# Binder design notebook: the DNA-binding transcriptional repressor AcrR from Dorea

Target, AcrR (the chain shown may be one domain of it): MKTKNEKLRIALLNAGKNEFLAHGYRAVSIRNIATKAGATTGAIYVYFENKEGLFHALVKDTAQELLAFWRQMAARSTRIVRNGCGYVL

Starting binder, a 90-residue minibinder: PKSFKKIIPLLIKLSILIEKAKKDPESVKKEIEEVLKELFPGESEEEIKALVEKIIEMVSNPDGGDKLQRHNQLLLVAVENHPGFYKEFQ

The predicted pose of the binder on its target:
């Protein structure tokens, strides 16, 4: 199960993802990410060191999800996960 | 585990090609196939080609596949704002 610190780390990642997608990299502020995650900017520095470190963690998480998605499709899985629904390819 | 450094640049390249495929799918099919062969070297050529056609179908679908698109867009943010970003994973 996730610890309280891990839950906060995930909240920062999710808020950061939404901000980067909405505004691009340069326009995103650490303060806005922290506010939307219900955290302080200090928490971002503790977990990620800086804005670039947060973004690198997001890219890594996203790449893992994409790799899993494409691997499932390459294995000829008849299931595509979308909104929690399953269906045949 | 260290394969992740090789995989991220390939996924970024795939995301770029998927965006290009929205406008001109035939121009990028071979490039997508080549990237998929590197991502999944144990899959047969027929399975890779089937995956290429599936990607083209998903890209052309007007309902969008929102989760896939959001993941691809995040990788494109990395490229647009850090042109050498994927080199950090080599």
């Amino acid at each position: 199960m996730k610890t309280k610190n891990e839950k906060l780390r995930i909240a920062l990642l999710n808020a950061g993802k939404n901000e980067f997608l909405a505004h691009g990299y340069r326009a995103v502020s650490i303060r806005n990410i922290a506010t939307k995650a219900g955290a302080t900017t200090g928490a971002i520095y503790v977990y990620f060191e800086n804005k670039e470190g947060l973004f690198h963690a997001l890219v890594k998480d996203t790449a893992q999800e994409l790799l899993a998605f494409w691997r499932q499709m390459a294995a000829r899985s008849t299931r595509i996960v979308r909104n929690g629904c399953g269906y045949v390819l | 585990p260290k394969s992740f450094k090789k995989i991220i640049p390939l996924l970024i390249k795939l995301s770029i090609l998927i965006e290009k495929a929205k406008k001109d799918p035939e121009s990028v099919k071979k490039e997508i196939e080549e990237v998929l062969k590197e991502l999944f070297p144990g899959e047969s050529e027929e399975e890779i080609k089937a995956l290429v056609e599936k990607i083209i179908e998903m890209v052309s679908n007007p309902d969008g596949g929102d989760k896939l698109q959001r993941h691809n867009q995040l990788l494109l943010v990395a490229v647009e704002n850090h042109p050498g970003f994927y080199k950090e994973f080599q």

Every structure here, and every gain, loss or neutral result, is a computational estimate; nothing has been measured.

## 1. p.Ile55Leu with p.Asn72Met

The starting binder is the first parent. Its Ile55, in helix 3, lies against the target's Trp70, while Asn72, in helix 4, only grazes the target's Leu66. Both substitutions enlarge or reshape a side chain without adding charge.

When the pair is introduced into the parent, binding to the target is predicted to weaken, so the parent stays. The model settles on no reliable placement for this variant, so its new contacts cannot be read. Leucine is as greasy as isoleucine but differently branched, which may suit the flat face of Trp70 less well; Met72 could equally be responsible.

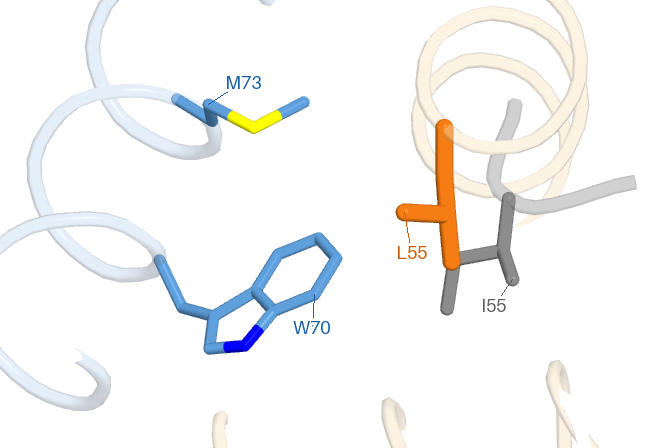
Close-up of p.Ile55Leu near the target's Trp70 and Met73, with the old side chain in gray, the new one in orange and the target's residues in blue. In every panel, a dashed line is a polar contact in that particular model; the description keeps to bonds found in a majority of the models.

## 2. p.Leu14Tyr with p.Leu68Lys

Two leucines change together. Leu14, in helix 1, rests on the target's Trp70; Leu68, in helix 4, covers the target's Phe69 and Trp70.

The interface with the target after these substitutions is predicted to be less stable, and the parent is kept. Again the model gives no dependable pose. A likely reason is that Lys68 brings a positive charge to a surface of two aromatic rings that an oily leucine had covered, though the effect of Tyr14 is not separated from it.

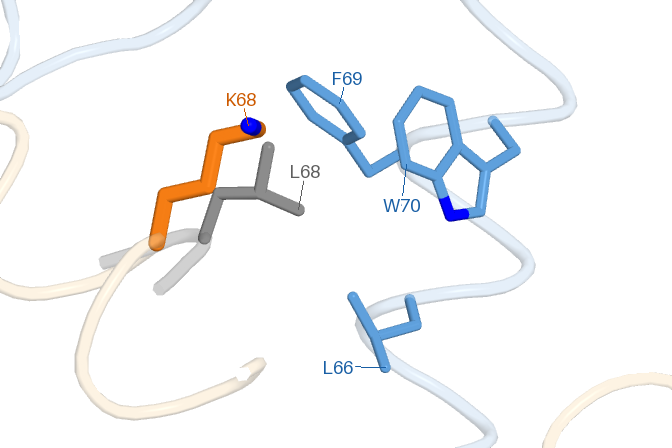
Close-up of p.Leu68Lys, laid onto the earlier design's pose, near the target's Leu66, Phe69 and Trp70.

## 3. p.Phe4Gln with p.Met58Tyr

Phe4, near the start of helix 1, sits against the target's Lys60, Ala63 and Gln64. Met58, in helix 3, touches the target's Phe69. One substitution removes an aromatic ring and the other adds one.

If both are engineered into this binder, the target is expected to find it a tighter partner, and the design becomes the new parent. The contacts do not show why: Gln4 keeps only a marginal touch on Lys60, and Tyr58 has no lasting contact. Perhaps Phe4, at the edge of the site, was contributing little.

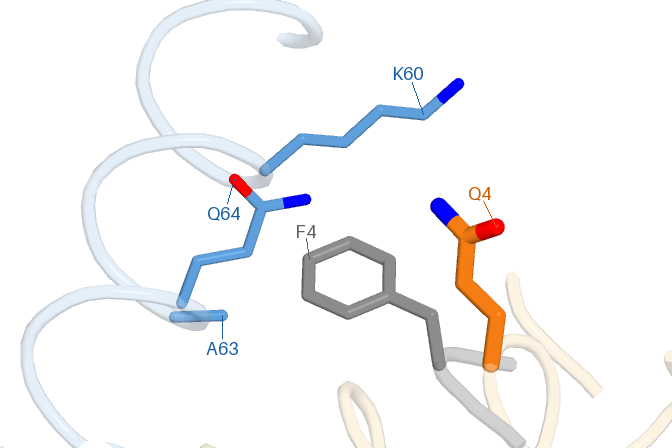
Close-up of p.Phe4Gln near the target's Lys60, Ala63 and Gln64.

## 4. p.Leu74Phe with p.His82Val

Leu74, in helix 4, reaches the target's Phe55, Leu58 and Thr62. His82, in the loop that follows, makes no steady contact.

The double variant is predicted to engage the target more strongly than the parent did, and it is carried forward. Phe74 now meets Lys17, Phe20, Leu21, Phe55, Leu58, Val59 and Thr62 of the target, and Val82 rests on Tyr25 and Phe55. The larger aromatic ring probably fills a greasy pocket that leucine left partly empty, with Val82 perhaps adding to the gain.

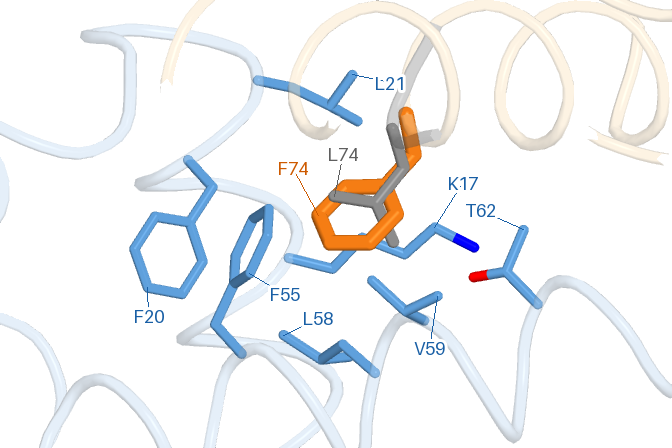
Close-up of p.Leu74Phe near the target's Lys17, Phe20, Leu21, Phe55, Leu58, Val59 and Thr62.

## 5. p.Ile32Met with p.Asn81Gln

Ile32, in helix 2, does not contact the target. Asn81, toward the end of helix 4, lightly meets the target's Gly24 and Tyr25.

When the two substitutions are introduced into the parent, binding is predicted to improve, and this design becomes the parent. Met32 still makes no contact. The side chain of Gln81 forms a hydrogen bond with the backbone of the target's Tyr25, and Tyr58 now lies against the target's Phe69 and Met73. Glutamine is one carbon longer than asparagine, which plausibly gives it the reach for that bond.

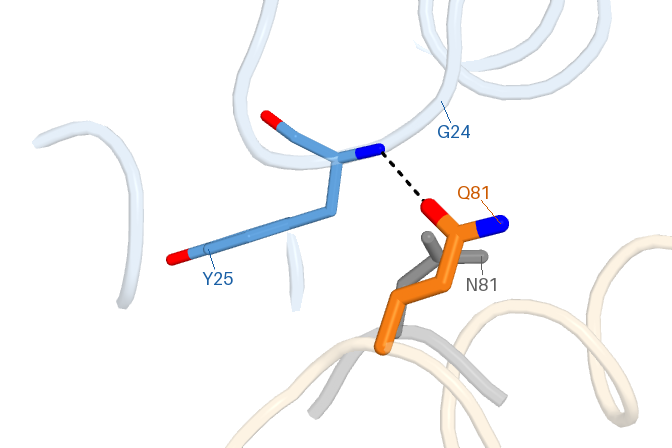
Close-up of p.Asn81Gln near the target's Gly24 and Tyr25.

## 6. p.Lys54Leu with p.Phe85Ile

Lys54, in helix 3, lies along the target's Met73. Phe85, in helix 5, covers the target's Phe55 and Val59.

The interface after this pair is predicted to be more stable than the parent's, and the design is carried forward. Leu54 sits against Arg76, Ser77 and Ile80, while Ile85 keeps Phe55 but gives up Val59. Elsewhere, the binder's Glu43 gains a hydrogen bond to the target's Thr78. Swapping a charged side chain for an oily one near Ile80, and away from the like charge of Arg76, is a reasonable explanation, though Ile85 is not tested alone.

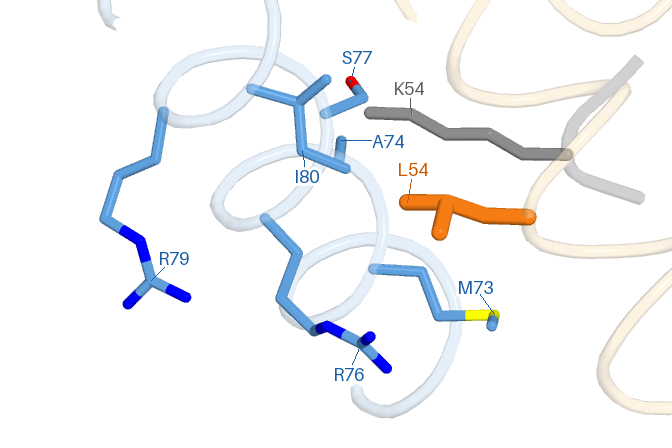
Close-up of p.Lys54Leu near the target's Met73, Ala74, Arg76, Ser77, Arg79 and Ile80.

## 7. p.Glu46Tyr with p.Arg70Trp

Glu46, in helix 3, rests on the target's Val81. The binder's Arg70, in helix 4, hydrogen-bonds to the target's Asn18 and lies on Leu21.

If this pair is engineered into the binder, the target is predicted to find it a much looser partner; the parent stays. Yet the contacts look respectable. The binder's Trp70 touches Asn14, Lys17 and Asn18 and keeps a hydrogen bond to Asn18, while Tyr46 moves from Val81 to the target's Leu89. They do not explain so large a loss; the bulk of two new aromatic rings may carry a cost that a contact list misses.

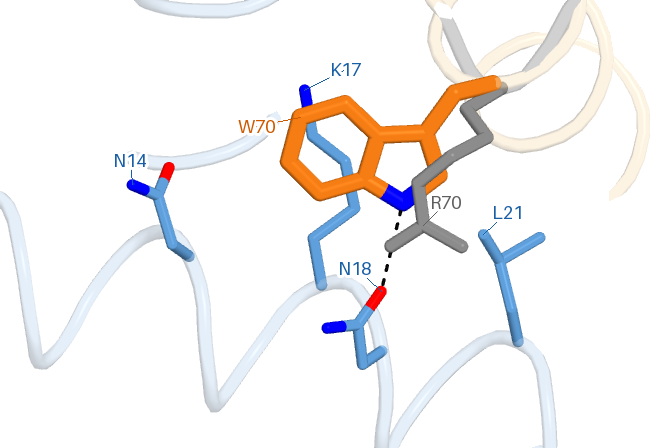
Close-up of p.Arg70Trp near the target's Asn14, Lys17, Asn18 and Leu21.

## 8. p.Glu31Gln with p.Glu88Leu

Glu31, in helix 2, is away from the target. Glu88, in helix 5, touches the target's His56 but also lies close to the target's Glu52, a like charge.

This variant is predicted to engage the target less strongly than the parent did, so the parent is retained. Leu88 still meets His56, but the neighboring Phe89 of the binder lets go of that histidine. Removing a like-charge clash might have been expected to help; possibly the acid's attraction to His56 matters more.

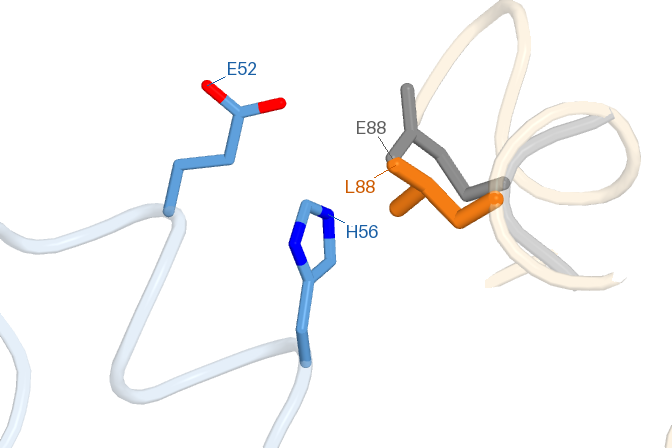
Close-up of p.Glu88Leu near the target's Glu52 and His56.

## 9. p.Pro1Ser with p.Ala50Asn and p.Val77Met

Pro1, at the chain's start, has no target contact. Ala50, in helix 3, sits on the target's Ser77, and Val77, in helix 4, sits on the target's Phe55.

When all three are introduced into the parent, binding is predicted to be essentially unchanged, and the parent stays. Met77 keeps Phe55 and adds Phe20, but Asn50 has only a faint touch on Ser77, and the backbone hydrogen bond from Glu47 to Ser77 disappears. The longer methionine's extra contact may be offset by these losses in helix 3.

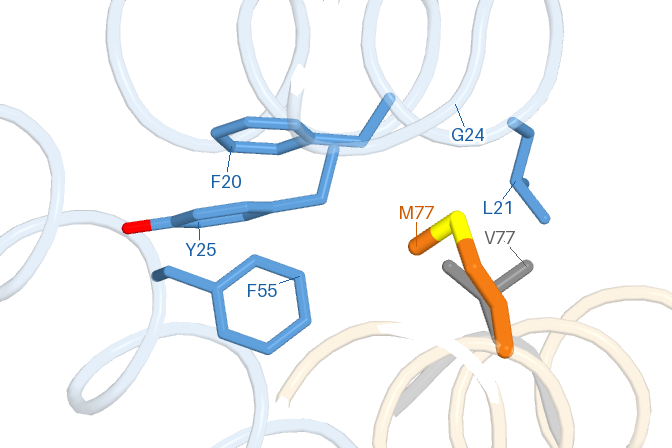
Close-up of p.Val77Met near the target's Phe20, Leu21, Gly24, Tyr25 and Phe55.

## 10. p.Lys20Glu with p.His71Gln and p.Glu88Leu

Lys20, in helix 1, is clear of the target. His71, in helix 4, hydrogen-bonds to the target's Lys17 and lies on Thr62, Glu65 and Leu66. Glu88 is again the residue between His56 and Glu52.

The interface after these substitutions is predicted to be less stable, and the parent is kept. Gln71 does well on paper, bonding to both Lys17 and Glu65. Leu88 holds His56, but Phe89 again loses it, along with Lys60. Since p.Glu88Leu accompanies a predicted loss for the second time, giving up that acid is a plausible cause, not an isolated one.

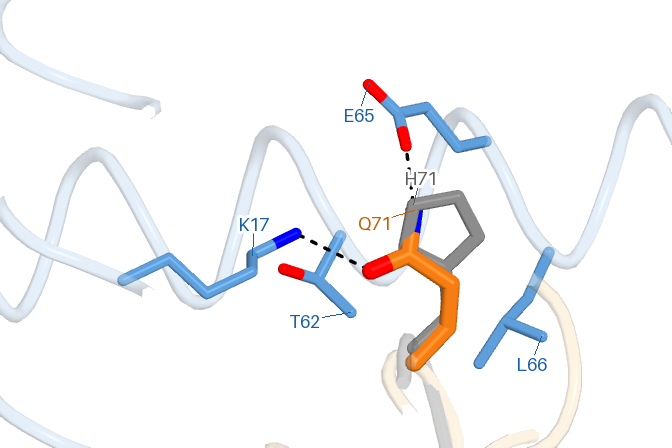
Close-up of p.His71Gln near the target's Lys17, Thr62, Glu65 and Leu66.

## 11. p.Glu47Asn with p.Phe74Tyr

Glu47, in helix 3, touches the target's Thr78 and Val81, and its backbone hydrogen-bonds to Ser77. Phe74 fills the pocket described in design 4.

If both are engineered into the binder, the target is expected to find it a looser partner; the parent stays. Asn47 bonds to Thr78 but loses Val81 and the backbone bond to Ser77. Tyr74 keeps most of the pocket, without Leu21, and bonds to the backbone of Phe55. A hydroxyl group in so greasy a pocket may cost more than its bond returns, though Asn47 may share the blame.

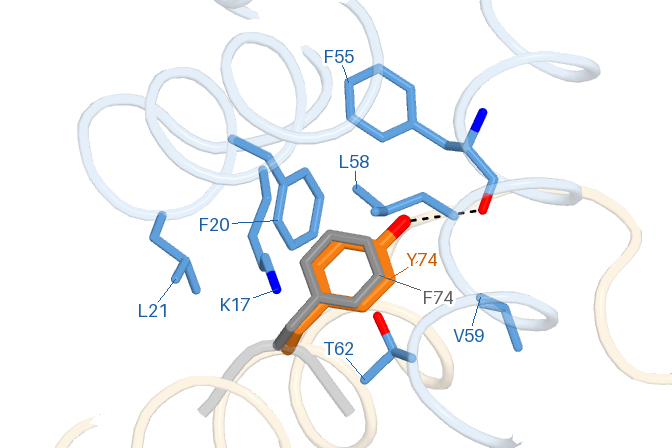
Close-up of p.Phe74Tyr near the target's Lys17, Phe20, Leu21, Phe55, Leu58, Val59 and Thr62.

## 12. p.Ser15Gln with p.Ile55Gln

Ser15, in helix 1, just reaches the target's Leu66. Ile55 still lies on the target's Trp70.

This variant is predicted to engage the target far less strongly than the parent did, so the parent remains. Gln15 sits more firmly on Leu66, and Gln55 stays against Trp70, so contact alone does not account for the drop. The likelier issue is polarity: glutamine's amide is a poor replacement for an oily side chain beside Trp70.

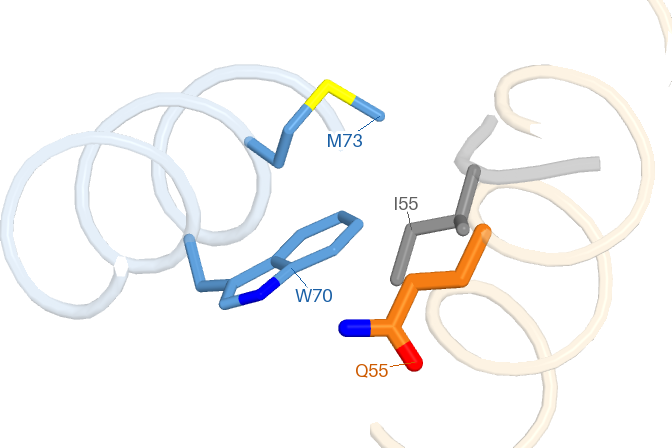
Close-up of p.Ile55Gln near the target's Trp70 and Met73.

## 13. p.Ser15Val with p.Phe40Leu

Ser15 changes again, this time to an oily residue. Phe40, in the loop before helix 3, covers the target's Leu67, Trp70 and Arg71.

When the pair is introduced into the parent, binding is predicted to weaken, and the parent stays. Val15 touches Leu66 no better than serine did. Leu40 keeps Arg71 but loses Leu67 and Trp70, probably because it is smaller and lacks the flat ring of phenylalanine.

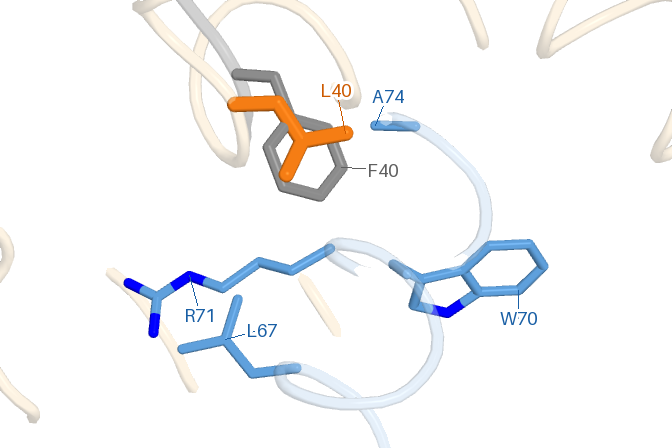
Close-up of p.Phe40Leu near the target's Leu67, Trp70, Arg71 and Ala74.

## 14. p.Phe40Tyr with p.Leu68Val and p.Gln81Lys

Phe40 is changed again, here keeping its ring. Leu68 covers Phe69 and Trp70, and Gln81 holds the backbone of Tyr25.

The interface after these three is predicted to be far less stable, and the parent is kept. Tyr40 retains its neighbors and bonds to the backbones of Leu67 and Arg71; Val68 also keeps both aromatics. Lys81, however, has no steady contact, and Glu43 loses its bond to Thr78. The lost hydrogen bond at position 81 is the clearest local deficit, but the three substitutions are not separated.

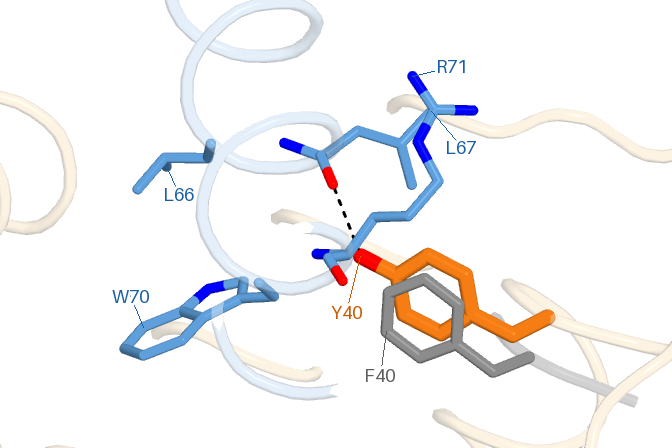
Close-up of p.Phe40Tyr near the target's Leu66, Leu67, Trp70 and Arg71.

## 15. p.Ile55Val with p.Val82Leu

Ile55 lies on Trp70, and Val82 on Tyr25 and Phe55. Each substitution changes an oily side chain by a single carbon.

If the pair is engineered into the binder, the target is predicted to find it a much looser partner; the parent stays. Val55 touches Phe69, Trp70 and Met73, more than isoleucine did, and Leu82 keeps both its neighbors. These contacts do not explain the large loss. Valine's smaller size may leave the spot beside Trp70 less well filled.

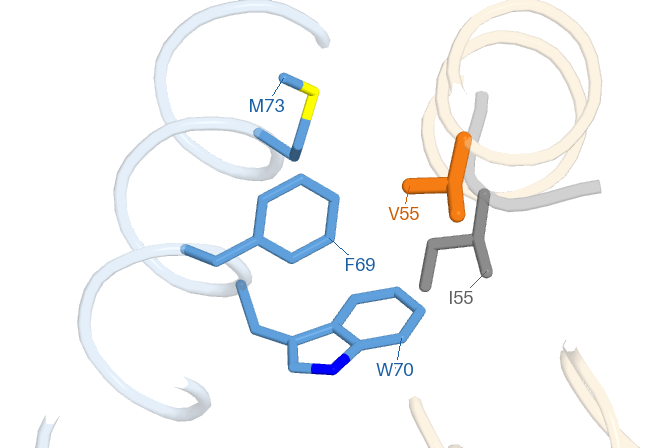
Close-up of p.Ile55Val near the target's Phe69, Trp70 and Met73.

## 16. p.Ile8Phe with p.Ala50Asn and p.Val77Met

The substitutions at 50 and 77 return from design 9, now with Ile8, a helix 1 residue resting on the target's Lys60 and Ala63.

This variant is predicted to engage the target more strongly than the parent did, and it becomes the new parent. Phe8 lies on Val59 and Ala63, Met77 on Phe20 and Phe55, and Asn50 now hydrogen-bonds to Ser77. Design 9 had the other two substitutions without a predicted gain, so the larger oily ring of Phe8 is the likely difference, although p.Pro1Ser is absent here too.

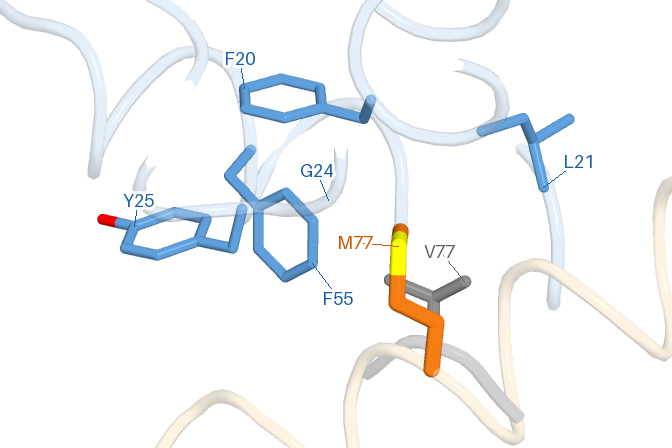
Close-up of p.Val77Met near the target's Phe20, Leu21, Gly24, Tyr25 and Phe55.

## 17. p.Glu43Val with p.Ala78Val and p.Phe89Leu

Glu43, in the loop before helix 3, hydrogen-bonds to the target's Thr78. Ala78, in helix 4, rests on Phe55, and Phe89, in helix 5, covers His56, Val59 and Lys60.

When the three are introduced into the parent, binding is predicted to weaken greatly, so the parent stays. Val43 has no steady contact, Leu89 keeps only Val59, and Val78 gains Val59. Valine cannot replace the hydrogen bond of Glu43, and leucine lacks the ring of Phe89; either loss could contribute.

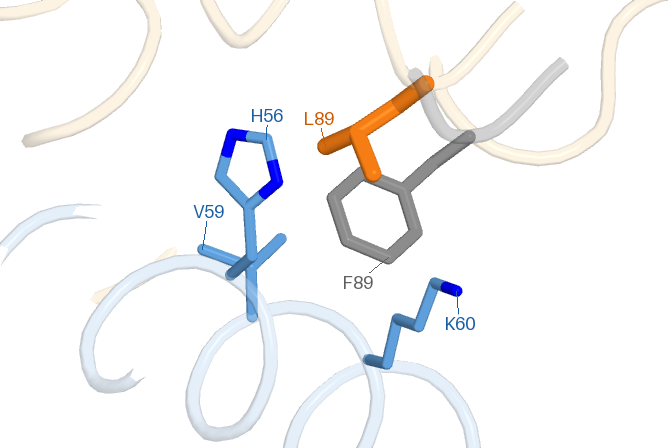
Close-up of p.Phe89Leu near the target's His56, Val59 and Lys60.

## The final design

The best design overall is number 16, predicted to bind far better than the starting binder.

Final binder: PKSQKKIFPLLIKLSILIEKAKKDPESVKKEMEEVLKELFPGESEEEIKNLVELIIEYVSNPDGGDKLQRHNQFLLMAVEQVPGIYKEFQ

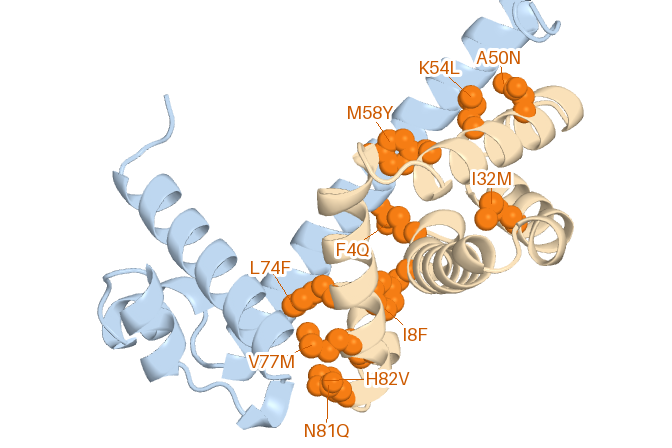
The whole final complex, with the target in pale blue, the binder in pale orange and the side chains that differ from the start as orange spheres.

## What this target wants from a binder

The predictions favor an oily, well-shaped face with a few polar contacts around it. At its center is the target's Trp70, covered by the binder's Leu14, Ile18, Phe40, Ile55 and Leu68. Position 55 favors isoleucine: leucine, valine and glutamine all accompany predicted losses, each alongside another change. Phe40 is likewise favored over leucine or tyrosine, and Leu68 over lysine or valine, with the same caution.

The second anchor is Phe74, in the pocket around the target's Phe20, Phe55 and Leu58. A large, wholly oily ring appears to suit it better than leucine or, less certainly, tyrosine. Phe8 and Leu54 extend the greasy contact, and Met77 is at least tolerated.

Around this core, polar side chains need the right reach. Gln81 bonds to the backbone of Tyr25, where asparagine is too marginal and lysine finds no hold. Glu43 meets Thr78, Glu47 pairs with the target's Arg82, and His71 bonds to Lys17 and Glu65. Keeping Glu88 and Phe89 near His56 also looks favorable.

What to avoid, on these predictions, is polarity or charge against Trp70, and trimming the aromatic side chains at 40 and 89. Added contacts are no guarantee: the tryptophan at binder position 70 and the valine at 55 both gain neighbors in designs predicted to be far weaker.